The target is LSU ribosomal protein L7AE from Eubacteriales.

Target sequence: MSENRIYSFIGLARKAGKVAAGDCAVESAIKRGKAACVILSEDASPNTEKKYLGICGAKGIPIIRFGARQRLGEILGKEMYSVIAVTDMGFASRIEEMIQDESNHDKLR

Starting nanobody binder, numbered sequentially along the chain: QVQLVESGGGLVQVGGSLRLSCVVSGSDGAPGPMGWYRQAPGKRREMVADILFFGSTKYAGSVKGRFTISRDNAKKTSYLQMNNVKPEDTGVYYCRLKSVYEYWGQGTQVTVSS

A model of the two together, with the target as the first chain:
Amino acid sequence: MSENRIYSFIGLARKAGKVAAGDCAVESAIKRGKAACVILSEDASPNTEKKYLGICGAKGIPIIRFGARQRLGEILGKEMYSVIAVTDMGFASRIEEMIQDESNHDKLR
Amino acid sequence: QVQLVESGGGLVQVGGSLRLSCVVSGSDGAPGPMGWYRQAPGKRREMVADILFFGSTKYAGSVKGRFTISRDNAKKTSYLQMNNVKPEDTGVYYCRLKSVYEYWGQGTQVTVSS
């Protein structure tokens, strides 16, 4: 249930012009120093995961694993997205908090 | 590979202070949330403090007001400042990094004595 609020907030970030979606757009945002964080879908391919671990590790950009490719696509206006960049620190910080809060409620035990 | 190396553990008197450090090293670790967990003998591992990449923090109720977590993203390091320690703070303290994968350090012993 709280995942829907995270997807909706990513949609708000897109409407504010603060999301780069898809491999090419994300690489461009990183190259231009605009990516505050990268969101990698939970079902991204191993190759995509390795690519962005390398790039983000080298640049000190946090990766947040969240969501399904199909749901990210629906929110952002395409069929699927495995990777997006959030290009605003305020949106990135809030998304990180929302995802962490959901993770804590999901508790291990 | 990514390694988390804790330091700063040891013996501390009740009411005293201790500072733990955790350095992330290795070739492929994207930054992300970090935290400190602890485990006393015969008990389950419990969260002590979490800190997000952008700085938001959370604390276990038992340590609020006494412990402070912080981080230096440029040094890939997190710190746990332990003040006014109590006997129940005794345990092995583990550093955690959560990015794409979850990483744990080997732990550092903290022993609170009178």

Every structure and binding effect described here is computed, and none is measured.

The first round swaps the binder's phenylalanine 54 to isoleucine, and predicted affinity for the target is greatly reduced. From the CDR2 loop, Phe54 nestles among target residues Ala36, Cys37, Pro62, Met89, Ala92, Ser93 and Glu96, while its backbone hydrogen-bonds to Glu96. Isoleucine reaches only Met89 and Ser93 and loses that bond, and the binder's Ser56 lets go of target Glu97. A shorter, branched side chain probably cannot fill this largely nonpolar pocket as the ring does. The starting design remains the running best.

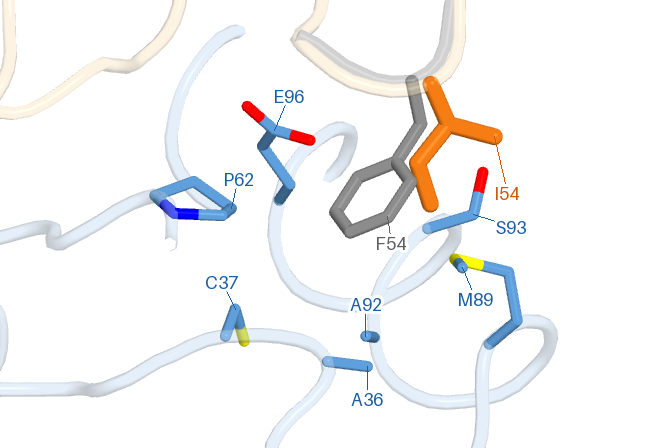
Phenylalanine 54 (gray) to isoleucine (orange), with target residues in blue, including Pro62, Met89, Ser93 and Glu96. Here and below, any dashes link polar atoms that lie close in one sampled model; the discussion ignores those that don't recur across predictions.

If the binder's leucine 52 is swapped to alanine, the complex is expected to form about as readily. Leu52, also in CDR2, lies against Glu96, Glu97 and Gln100 on a target helix, whereas alanine meets only Glu96. The binder's Ser56 and Tyr101 lose their original hydrogen bonds, but its Ser56 and Lys58 pick up target Gln100, which may compensate. The swap is not kept.

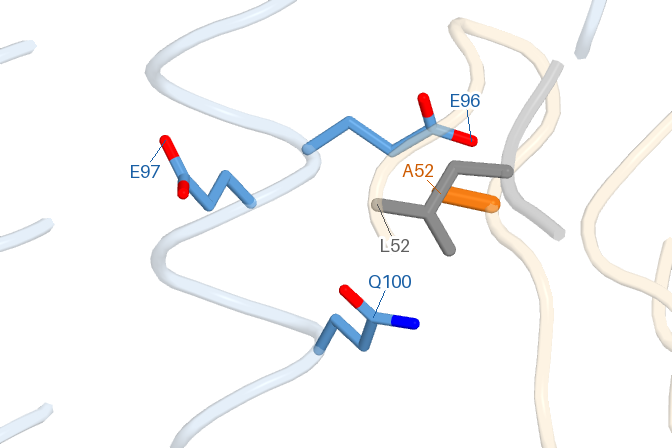
Leucine 52 to alanine, beside target Glu96, Glu97 and Gln100.

With phenylalanine 54 swapped to leucine, modelled binding is much weaker than for the running best. Leucine keeps the backbone hydrogen bond to target Glu96 and still meets Met89, Ala92 and Ser93, but misses the side of the pocket formed by Ala36, Cys37 and Pro62. Being hydrophobic is apparently not enough here, even with the hydrogen bond intact. Phe54 stays.

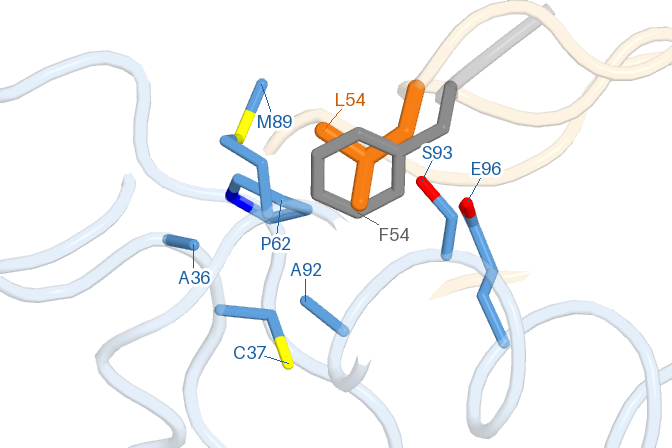
Phenylalanine 54 to leucine, among target residues including Ala36, Cys37, Met89 and Ala92.

The phenylalanine 54 to arginine variant underperforms the running best in predicted binding. Arginine rests against target Ala36 and hydrogen-bonds to its backbone, but gives up the ring's other contacts, and the binder's Ser56 again parts from target Glu97. The new polar bond seems a poor trade for a filled pocket, and the swap is dropped.

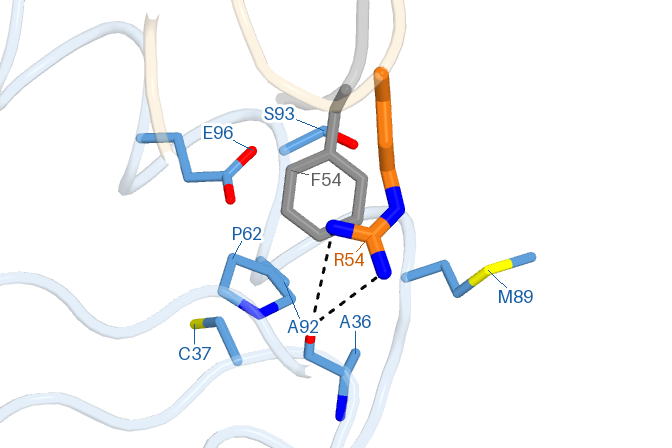
Phenylalanine 54 to arginine, among target residues including Ala36, Pro62 and Glu96.

After a swap of phenylalanine 53 to lysine, computed affinity is sharply reduced. In CDR2, Phe53 leans on target Pro62 and bonds through its backbone to target Glu96. Aromatic rings often stack well on proline, which a flexible, charged chain may fail to imitate. The lysine variant cannot be placed reliably on the target, however, so there are no new contacts to check this against. Phe53 is retained.

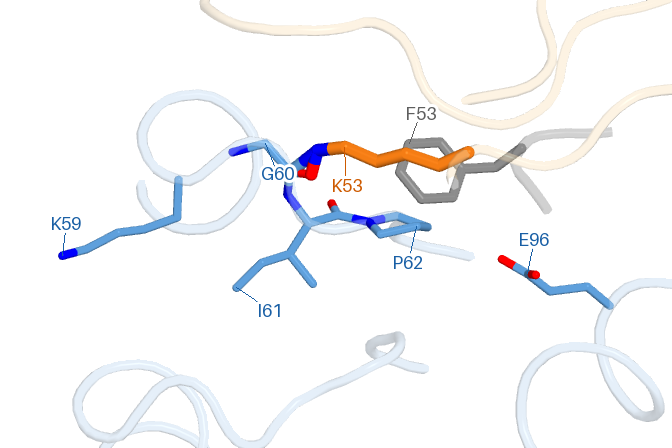
Phenylalanine 53 to lysine, with target Lys59, Gly60, Ile61, Pro62 and Glu96.

If serine 99 in the binder's CDR3 is swapped to glutamate, the complex is predicted to form less readily. Serine only grazes target Ile63, and glutamate does little more, brushing Leu53 and Ile63. These faint contacts do not explain the loss, though a charge beside nonpolar side chains could be costly. The running best keeps its serine.

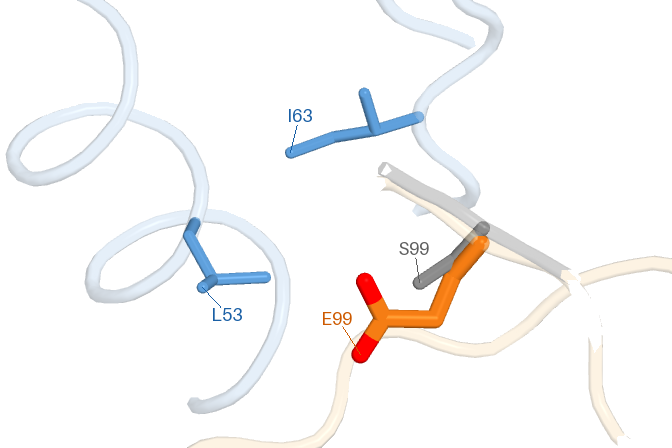
Serine 99 to glutamate, near target Leu53 and Ile63.

With phenylalanine 54 swapped to serine, predicted binding is weaker than for the running best. The small side chain leaves the pocket mostly empty, just skimming target Ser93 and Glu96, and the backbone hydrogen bond is gone. The contacts do not show why serine and arginine cost less than isoleucine and leucine. All four lack the aromatic ring, which suggests that its size and shape matter, and Phe54 stays.

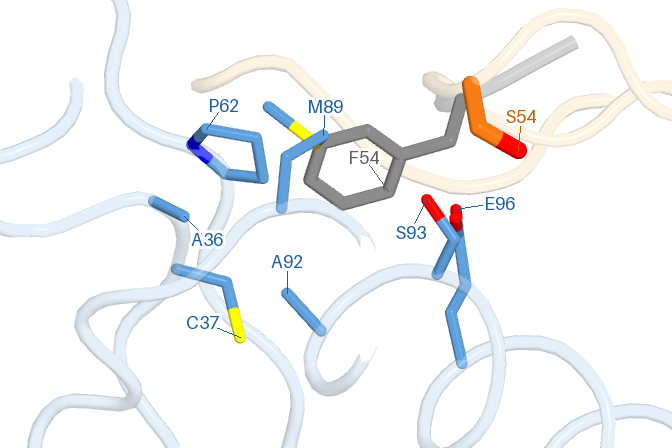
Phenylalanine 54 to serine, among target residues including Met89, Ser93 and Glu96.

The valine 100 to histidine variant parallels the running best in modelled binding. Val100, in CDR3, sits against target Leu40, Glu49, Leu53 and Ile63. Histidine leaves Leu40 and Ile63 but hydrogen-bonds to target Glu49 and Arg65, while the binder's Tyr101 loses its own bond to Glu49. The polar gains appear to roughly balance the losses, and valine is kept.

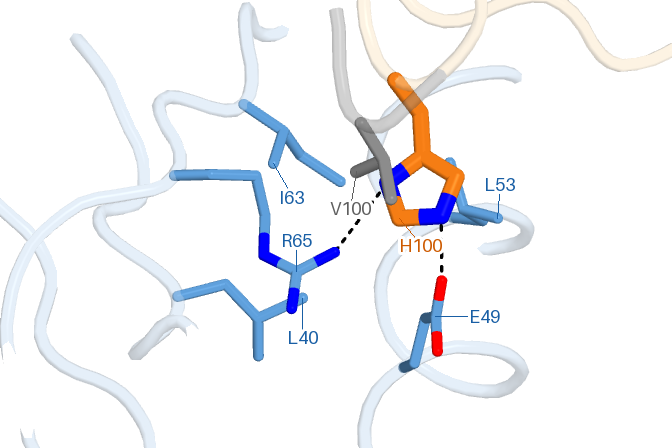
Valine 100 to histidine, with target Leu40, Glu49, Leu53, Ile63 and Arg65.

Predicted affinity after a swap of tyrosine 101 to lysine is essentially unchanged. This CDR3 tyrosine lies along target Glu49 and Leu53 and hydrogen-bonds to Glu49, which lysine hardly reaches. Either the tyrosine contributes little, or attraction between lysine and the acidic Glu49 makes up the difference. A contact seen in a model need not be an essential one. The swap is not carried forward.

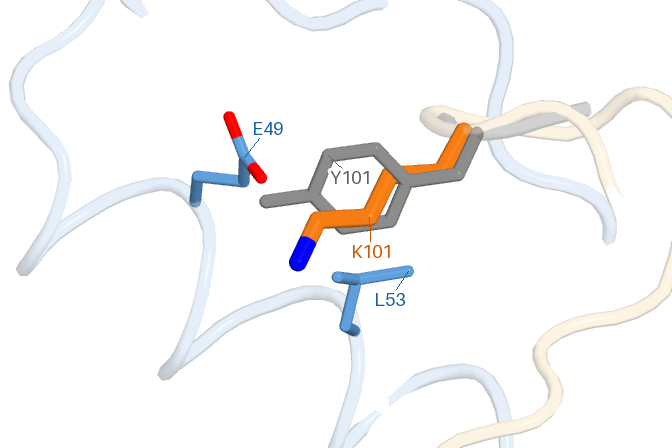
Tyrosine 101 to lysine, beside target Glu49 and Leu53.

If the binder's alanine 30 is swapped to lysine, the complex is expected to form far less readily. Ala30, in CDR1, tucks against target Cys56 and Ile63. Lysine instead meets target Gly60 and hydrogen-bonds to its backbone, and the binder's Pro31 loses its hold on target Gly60, Ile61 and Pro62. New hydrogen bonds from binder Tyr37 and Arg96 to target Asn104 and Ser103, respectively, point to a shifted binding position, perhaps because lysine cannot fit where alanine sits. Ala30 stays.

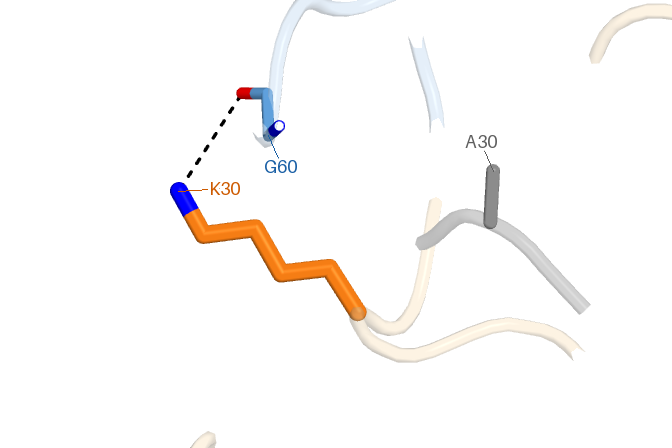
Alanine 30 to lysine, near target Gly60, with the old binder laid onto the new pose.

With serine 56 swapped to tryptophan, computed binding is weaker than for the running best. At this CDR2 position, both residues touch target Glu97 and hydrogen-bond to it. The difference lies nearby, where the binder's Lys58 loses its salt bridge to target Asp101 and settles against target Asn104. The bulky ring may do its harm by disturbing that charge pair, and the swap is dropped.

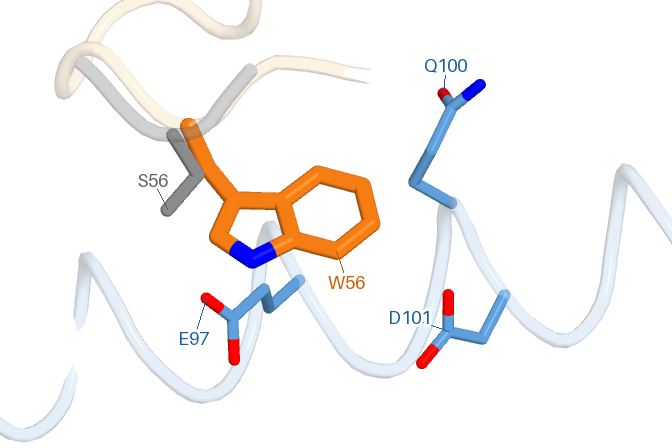
Serine 56 to tryptophan, with target Glu97, Gln100 and Asp101.

The leucine 52 to glycine variant is predicted to bind on a par with the running best. Without a side chain, the position keeps only a glancing contact with target Glu96. Binder Ala30 also loses target Ile63, and binder Ser56 its bond to target Glu97. In return, the binder's Pro33 meets target Gln100 and its Glu102 forms a salt bridge with target Lys107. As with alanine, other contacts seem to cover for the missing leucine. The running best is unchanged.

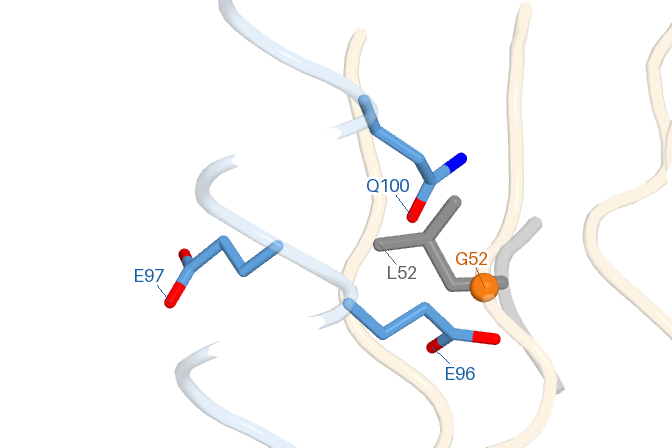
Leucine 52 to glycine, beside target Glu96, Glu97 and Gln100.

Modelled affinity after a swap of phenylalanine 53 to arginine is greatly reduced. As with lysine, no dependable bound arrangement emerges, so the fate of the contacts with target Pro62 and Glu96 is unknown. The two results suggest that the position needs its ring, rejects a long positive side chain, or both. Phe53 stays.

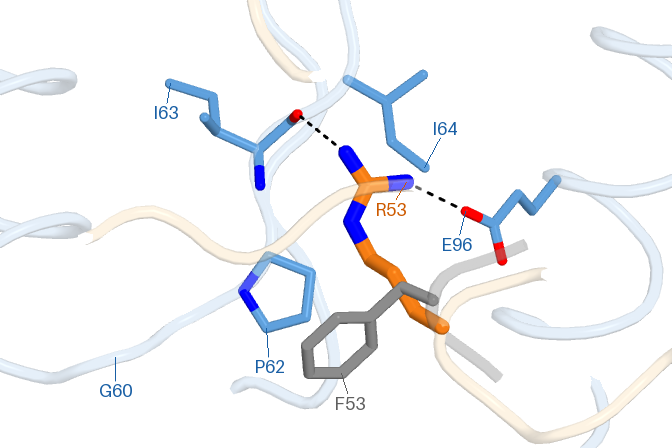
Phenylalanine 53 to arginine, with target Gly60, Pro62, Ile63, Ile64 and Glu96.

If the binder's valine 100 is swapped to aspartate, the complex is predicted to form less readily. Aspartate still meets target Leu53 but loses Leu40 and Ile63, and brings its negative charge close to that of target Glu49. The binder's Tyr101 also loses its bond to Glu49 and its contact with Leu53. Since histidine is tolerated here, charge repulsion is a likelier cause than polarity alone. Val100 stays.

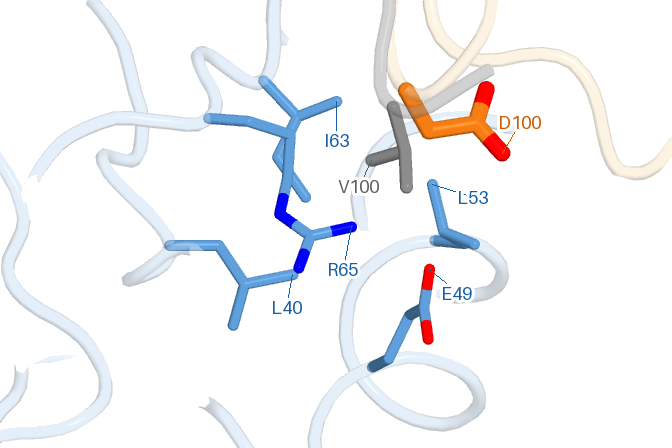
Valine 100 to aspartate, with target Leu40, Glu49, Leu53, Ile63 and Arg65.

With the binder's serine 56 swapped to arginine, computed binding is stronger than for the running best. Arginine gives up serine's hydrogen bond to target Glu97 but still lies against that residue, and reaches on to form a salt bridge with target Asp101. Unlike tryptophan, it leaves the salt bridge from binder Lys58 intact. A flexible, positive side chain likely suits this acidic face of the helix. The Arg56 variant becomes the running best.

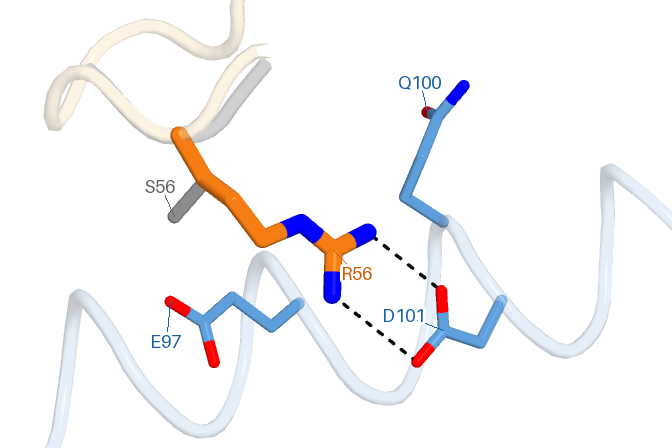
Serine 56 to arginine, with target Glu97, Gln100 and Asp101.

The proline 33 to leucine variant, built on the Arg56 design, outperforms the running best in predicted binding. In CDR1, proline only brushes target Glu96 and Gln100, whereas leucine rests against Gln100. Elsewhere, binder Val100 gains a contact with target Leu40 and a bond from its backbone to target Arg65, while binder Ala30 loses target Ile63. Leucine may help through its longer reach, or by freeing a backbone that proline held rigid. The swap is kept.

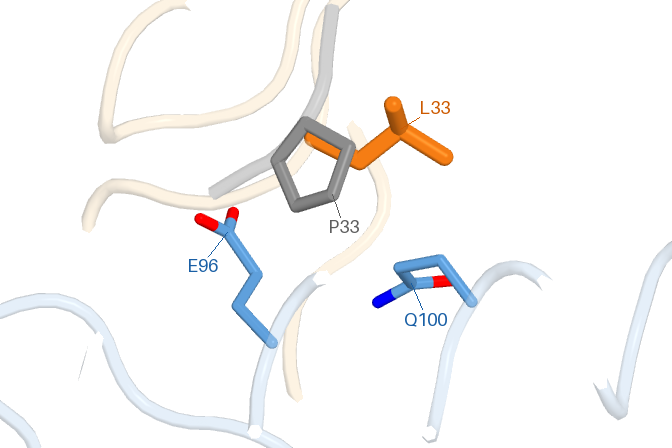
Proline 33 to leucine, beside target Glu96 and Gln100.

The overall best design carries two swaps, serine 56 to arginine and proline 33 to leucine. It is predicted to bind far better than the starting design, and its interface is modelled with confidence.

Final binder sequence: QVQLVESGGGLVQVGGSLRLSCVVSGSDGAPGLMGWYRQAPGKRREMVADILFFGRTKYAGSVKGRFTISRDNAKKTSYLQMNNVKPEDTGVYYCRLKSVYEYWGQGTQVTVSS

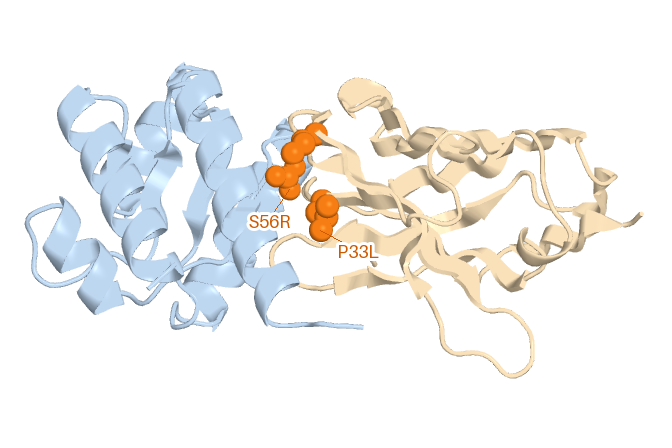
The whole final complex, with the target pale blue, the binder pale orange, and the binder's changed side chains, Leu33 and Arg56, as orange spheres.

Against this target, the predictions favor a binder anchored by two aromatic rings: Phe54 in the pocket lined by target Ala36, Pro62, Met89 and Ala92, and Phe53 on target Pro62. They also favor positive side chains at binder positions 56 and 58, facing target Asp101, and leucine at 33, against target Gln100. Binder position 52 tolerates small residues, 100 accepts valine or histidine, and 101 accepts tyrosine or lysine. The predictions argue against replacing either phenylalanine with a nonaromatic residue, putting lysine in place of the small Ala30, adding a bulky ring at 56, or placing a negative charge at 99 or 100.